Researcher: What surface does the binder cover? The target is a SnoaL-like domain-containing protein from Alphaproteobacteria, and the binder is a nanobody.

Target: MARRNPGDRRKDAPVNSAVRPRGVTVQLLEDIGAAFNRHDIDAIIGFFAEDGEFDNARGPEIFGRRHTGKAELRAFFGELMAALPDIQWHAIDNRVDGDKGYSQWHRQATLPDGTVQDWLGLDIFTFKDGLIAKKDTYFKIVE

Starting nanobody: EVQLVESGGGVVQPGGSLRLSCVASRIAVSTKSMAWYRQTPGNQRDWLATIFHDGDLEYADSVKGRFTVSRDNAKNTVYLQMNSLRPEDTALYYCRDIFDDYWGQGTLVTVSS

Predicted starting complex, target first:
């Protein structure tokens, strides 16, 4: 028996299946880290709530600098990866507690002048409905 | 230091058009994600449009179809073409380098009879 929907041209919208686990789990943090390490901007942005926030570790405020909403997040992370095309976050530890996630990592990148940037860092995530409401980033900056 | 200088604001009647310019120094707009925002008194800045580092474009729903962002790499300039202007478009308009968080000082647009 063969049936199909002739003429249906609904298509090819990206499937964002990896971004919607119902609970906050270590696997969710690992999936987020993997998306960053692939430089998969669409997957990265798909983990965020529509009005999700990223607090950059450096900036003029006590919280660093806040980027809000998917357009700003795409601009920031996309440009970061274009500027540092070998950037990687090597996982050290991932922990969850309720709607919070804690990701420790070792960030390595080669700067345009050939020097290696090598920092320890921490993300504190707040989740809402399984999506990132806030990504709060801290570095140990090597001087 | 990086500077972003907006210009092209002014007074225009409803239904009119303006083109805003943002001239950058000490960064190349061709490699940056550049955005336009606006602010009315007592409110936070509202995002309007982005031209991404890879050339992709995004617009807020409130301006989609009326505003167009573009850049001229030879002039190191980002533009906001604003058409079919309405009184609610009256605001101070800002250019921003999103990644490095540099802002211009703004250019005022007033839409009134």

Modeller: Mainly a helical face, where the target's A71, A75, F76 and L80 lie among the charged E72, R74 and E79, plus R65 on a nearby strand. Numbering runs sequentially along each chain, without an antibody scheme. All structures, and all gains or losses in binding, are computed rather than measured. Each variant is built on the best design so far, the reference, and compared with it.

Researcher: If F99W went into the binder, would the complex be more or less stable?

Modeller: Much less stable, by prediction. The binder's F99, in CDR3, rests against the target's F76, E79 and L80. With tryptophan, no reliable binding arrangement emerges. The larger double ring may not fit the space the phenyl ring occupies.

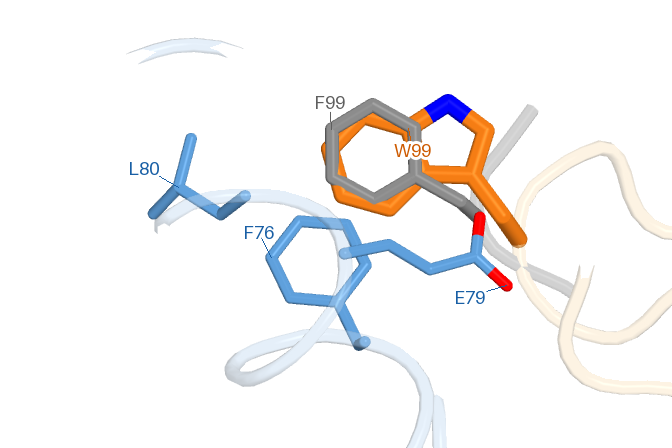
F99W beside the target's F76, E79 and L80, with the old side chain gray, the new one orange and target residues blue. Only one of the repeated predictions is pictured each time, with dashes for its possible hydrogen bonds; the text goes by what most predictions agree on, which may be fewer bonds.

Researcher: Assume K32H is introduced. Is binding predicted to drop?

Modeller: Yes, it is. The binder's K32, in CDR1, lies against the target's E79 and forms a salt bridge with it. Histidine keeps the contact but loses the bridge. Being shorter and mostly uncharged, it is probably a poorer partner for glutamate.

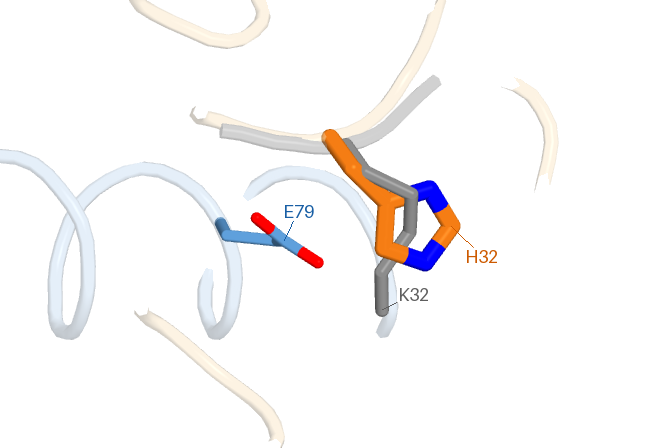
K32H next to the target's E79.

Researcher: How would F52W/D101E change the interaction?

Modeller: It is predicted to weaken it greatly. In the reference, F52 in CDR2 lies over the target's R74 and A75, while D101 in CDR3 forms a salt bridge with the target's R65. The variant has no dependable placement. Both substitutions lengthen or enlarge a side chain already in contact, and either could be responsible.

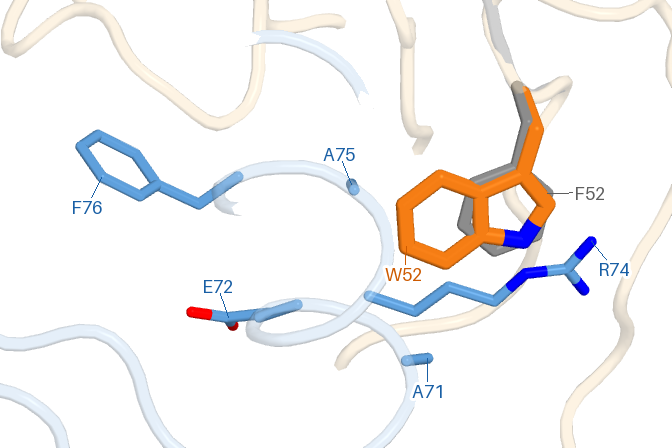
F52W superposed on the reference pose, near the target's A71, E72, R74, A75 and F76.

Researcher: Is F99L predicted to improve on the reference?

Modeller: No, it is a large step backward, with no convincing complex. Leucine stays hydrophobic but lacks the flat ring that meets the target's F76 and L80. Since tryptophan also fares badly, the site seems to select for phenylalanine's particular size and shape.

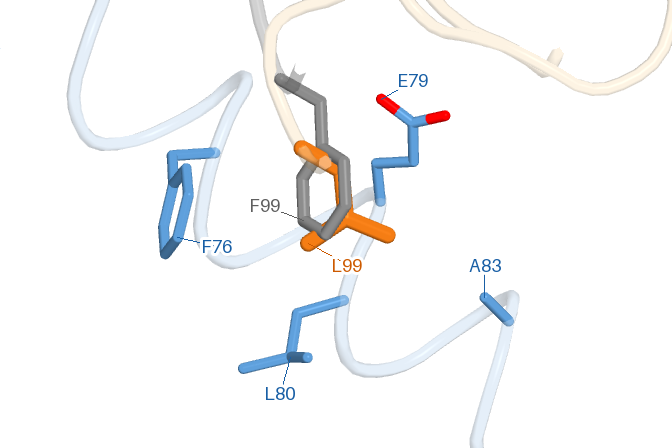
F99L with the target's F76, E79, L80 and A83.

Researcher: Could F52Y boost affinity?

Modeller: Yes, predicted binding improves, and this variant becomes the reference. Tyrosine covers the target's R74 and A75 just as phenylalanine does. Its hydroxyl may suit the polar surroundings of the arginine, but no new contact explains the gain.

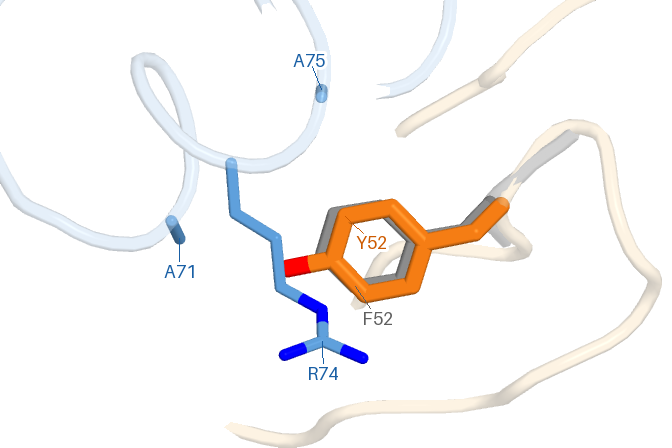
F52Y beside the target's A71, R74 and A75.

Researcher: With F99L/D100N, would the complex be more or less stable?

Modeller: Far less stable in the prediction, and its geometry is uncertain. The binder's D100, in CDR3, only grazes the target's R65, whereas F99 sits against F76, E79 and L80. F99L alone is already damaging in the starting design, so this says little about D100N, except that it offers no rescue.

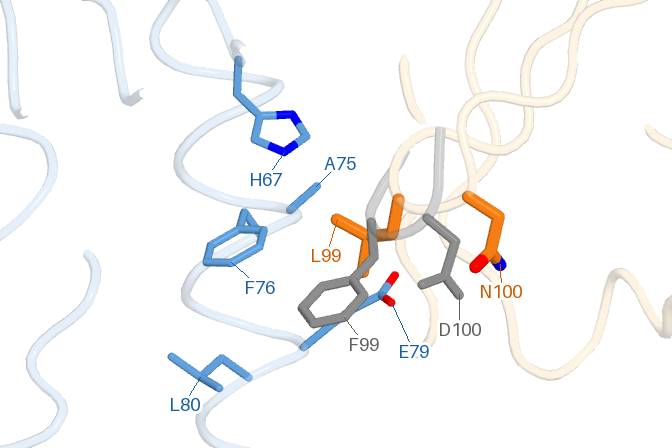
F99L/D100N near the target's H67, A75, F76, E79 and L80.

Researcher: Suppose Y52D goes in. Is binding predicted to fall?

Modeller: Yes, steeply, and the nanobody is no longer placed reliably. Aspartate might seem a natural partner for the target's R74, but it removes the ring covering R74 and A75. It also puts a charge next to a nonpolar alanine, where shedding water could be costly.

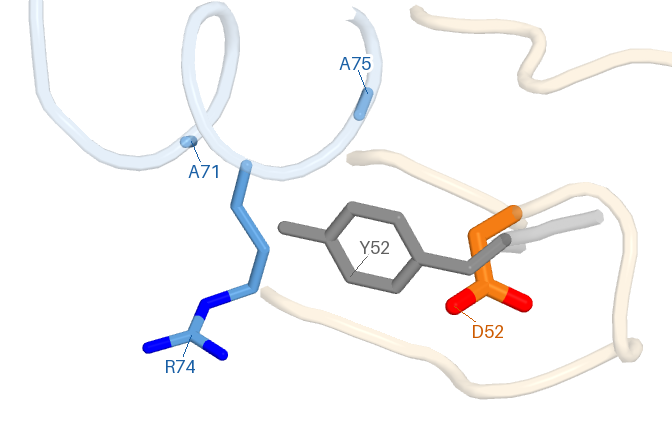
Y52D with the target's A71, R74 and A75.

Researcher: What would Y52F/D100S do to the interaction?

Modeller: The prediction is a much weaker interaction, with no trustworthy pose. Y52F restores the original ring over the target's R74 and A75, so this is simply the starting design plus D100S. The start does have a defined interface, which points to the serine. D100's light touch on the target's R65 hardly explains that; perhaps the aspartate helps shape CDR3.

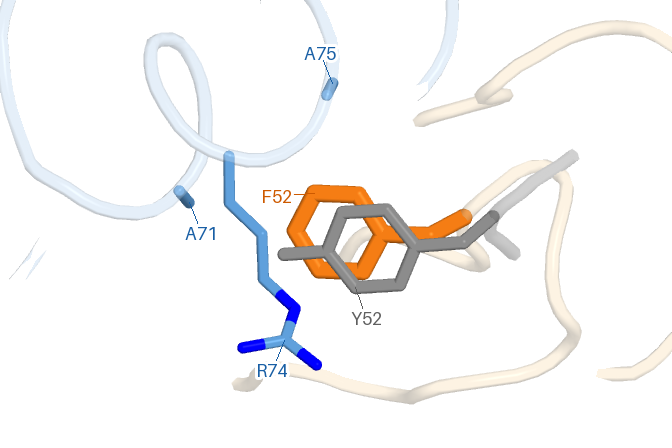
Y52F beside the target's A71, R74 and A75.

Researcher: Is T31D/S33Y expected to beat the reference?

Modeller: No, it falls far behind and yields no credible complex. Both positions are in CDR1. The binder's T31 just brushes the target's E79, while S33 sits against A75 and makes a backbone hydrogen bond to E79. Aspartate could repel that glutamate, and tyrosine could crowd the helix, but their effects can't be separated here.

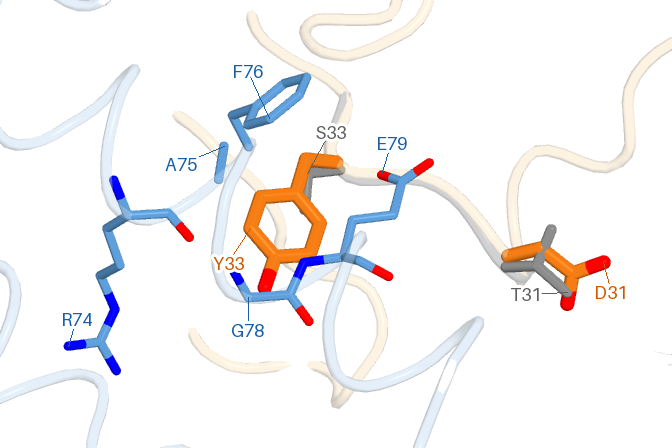
T31D/S33Y overlaid on the reference pose, with the target's R74, A75, F76, G78 and E79.

Researcher: Could S33N strengthen binding?

Modeller: No, predicted binding falls sharply, and the pose becomes doubtful. Asparagine is polar like serine, but bigger. The likely problem is room: extra bulk against the target's A75 could push the binder's backbone out of hydrogen-bonding reach of E79.

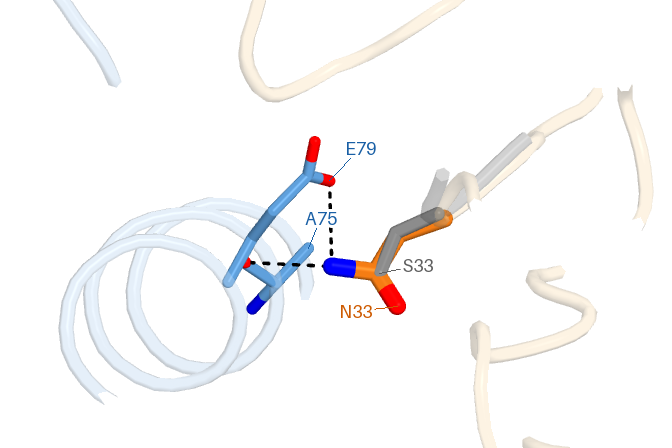
S33N next to the target's A75 and E79.

Researcher: If Y52N/H53Y went in, would the complex be more or less stable?

Modeller: More stable, as modelled, so this becomes the reference. In CDR2, H53 lies against the target's G78 and E79 and hydrogen bonds to the G78 backbone. Y53 gives up that bond but extends the packing to A82. N52 only skims the target's R74 and A75, and the binder's E58 gains a salt bridge with R74.

A small, neutral residue at 52 may let R74 reach E58, while the ring at 53 covers more of the helix. Neither substitution appears alone, so the credit belongs to the pair.

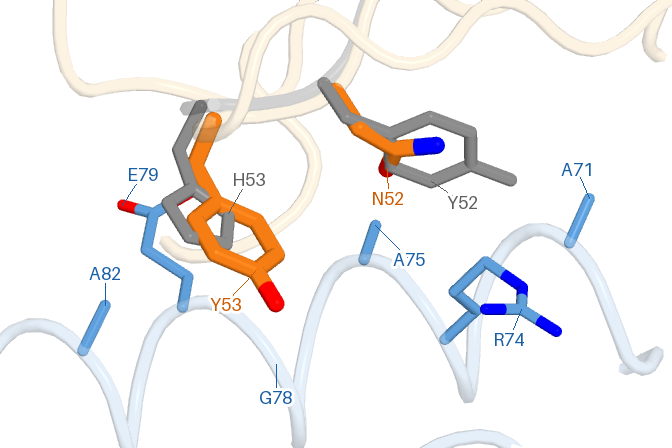
Y52N/H53Y along the target's A71, R74, A75, G78, E79 and A82.

Researcher: Assume S33N is introduced into this new reference. Is binding predicted to drop?

Modeller: Yes, heavily again, with no settled pose. The binder's S33 still touches the target's A75 and makes its backbone bond to E79. The altered CDR2 apparently leaves no more room for asparagine.

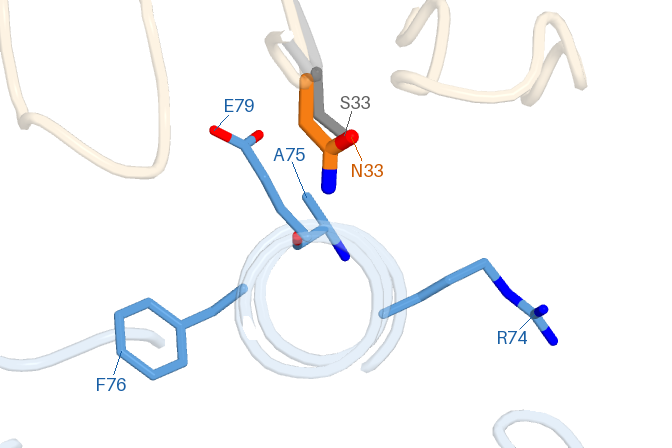
S33N superposed on the reference pose, near the target's R74, A75, F76 and E79.

Researcher: How would I98W affect the interaction?

Modeller: It is predicted to weaken it severely. The binder's I98, in CDR3, nestles against the target's E72 and A75. With tryptophan, the chains have no well-defined arrangement. An alanine lets a partner come close to the helix, and a broad indole probably prevents that approach.

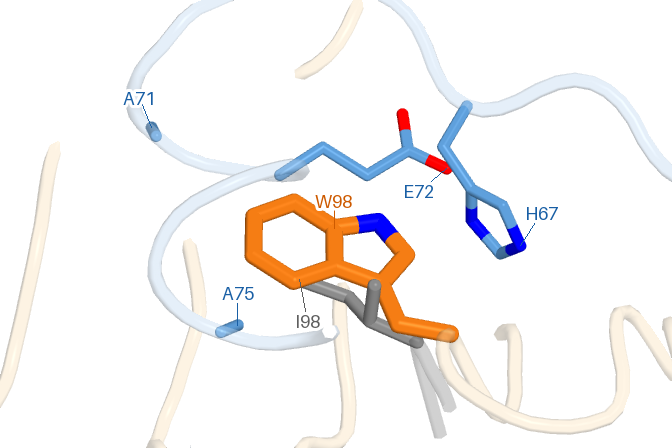
I98W with the target's H67, A71, E72 and A75.

Researcher: Is R96L/F99R a predicted improvement?

Modeller: No, it is a major setback, without a reliable pose. R96L removes the salt bridge from CDR3 to the target's E72. F99R offers a charge near the target's E79, but takes the ring away from F76 and L80. Either loss could suffice, and the bridge's own importance remains untested.

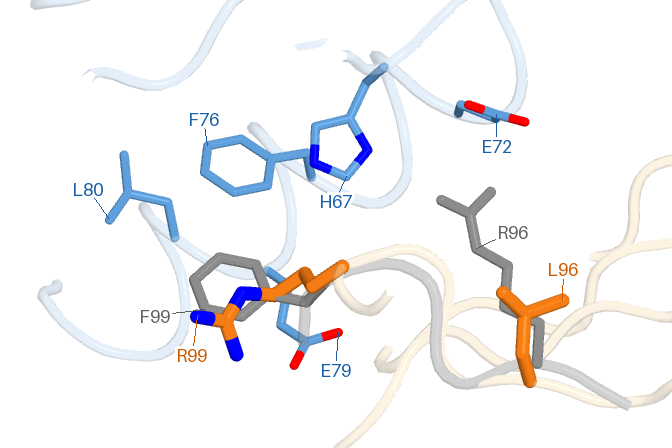
R96L/F99R overlaid on the reference pose, with the target's H67, E72, F76, E79 and L80.

Researcher: Could D101Y raise affinity?

Modeller: No, predicted affinity is much lower, and the binding mode is unclear. The binder's D101 both touches the target's R65 and pairs with its charge. Tyrosine can stack on arginine, but here that seems no replacement for a compact acid.

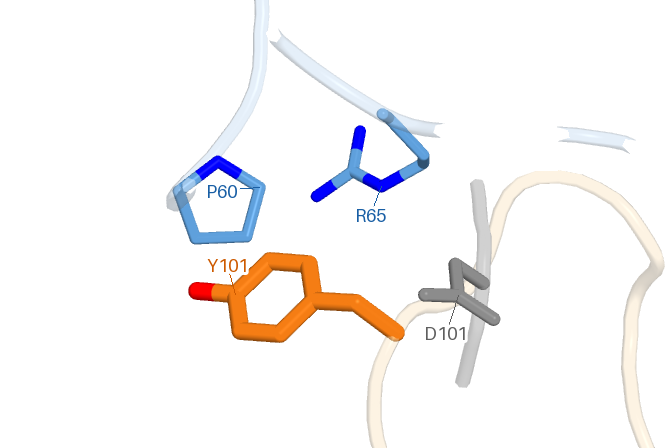
D101Y superposed on the reference pose, beside the target's P60 and R65.

Researcher: Would Y53I/I98E make the complex more or less stable?

Modeller: Much less stable, according to the prediction, with no convincing placement. Isoleucine replaces the ring spanning the target's G78, E79 and A82. Glutamate at 98 trades a hydrophobic contact with the target's A75 for a negative charge beside E72. Both are plausible liabilities, and neither is isolated.

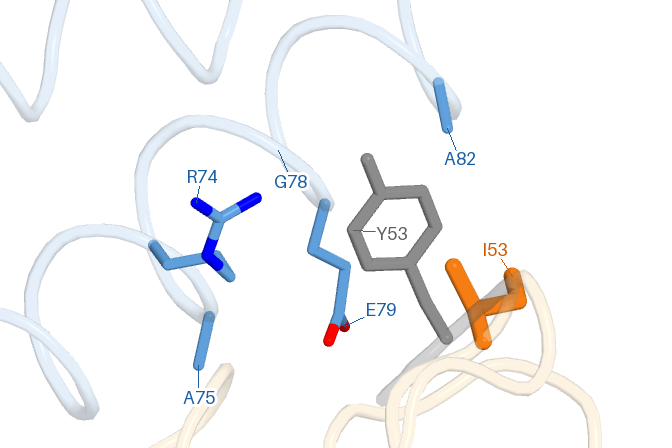
Y53I overlaid on the reference pose, near the target's R74, A75, G78, E79 and A82.

Researcher: Assume T31Y is introduced. Is binding predicted to drop?

Modeller: Yes, by a wide margin, and the pose is no longer dependable. The binder's T31 makes only glancing contact with the target's E79, so the contacts don't account for this. Tyrosine might disturb the loop that positions K32 and S33.

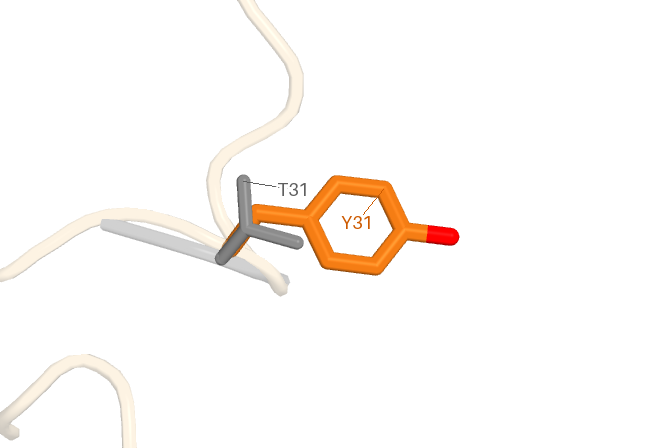
T31Y superposed on the reference pose, with no target residue close enough to be drawn.

Researcher: Which design is best overall?

Modeller: The one carrying F52N/H53Y relative to the start, reached through F52Y and then Y52N/H53Y. It is predicted to bind far better than the starting nanobody, with a confidently modelled interface.

Final nanobody: EVQLVESGGGVVQPGGSLRLSCVASRIAVSTKSMAWYRQTPGNQRDWLATINYDGDLEYADSVKGRFTVSRDNAKNTVYLQMNSLRPEDTALYYCRDIFDDYWGQGTLVTVSS

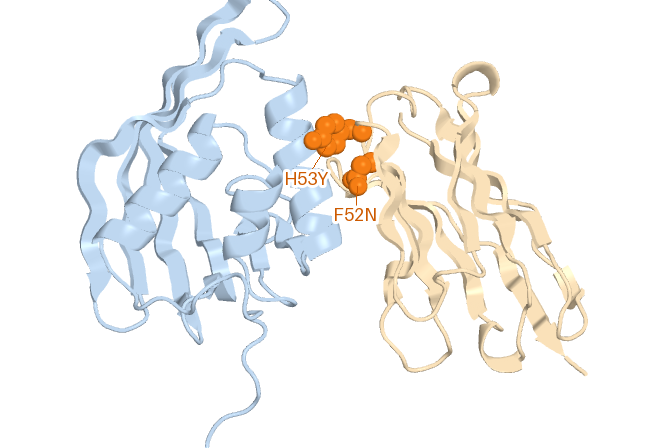
The whole final complex, with the target pale blue, the binder pale orange and side chains that differ from the start as orange spheres.

Researcher: What does this target want from a binder?

Modeller: The predictions favor a close fit to the helix, supported by complementary charges. That means phenylalanine at binder position 99 against the target's F76 and L80, isoleucine at 98 and a small serine at 33 against A75, and tyrosine at 53, paired with asparagine at 52, over G78 to A82.

Around these, the binder's K32 and R96 pair with the target's E79 and E72, while its E58 and D101 pair with R74 and R65. Substitutions at 32 and 101 support keeping those charges; the evidence for 58 and 96 is less direct. The framework's W47 and Y37 meet the target's A71 and E72, but are never varied.

The predictions argue against extra bulk at 33, 98 or 99, leucine at 99, aspartate at 52 and broken salt bridges. They also favor keeping T31 and D100, since a residue with little target contact is not necessarily free to change.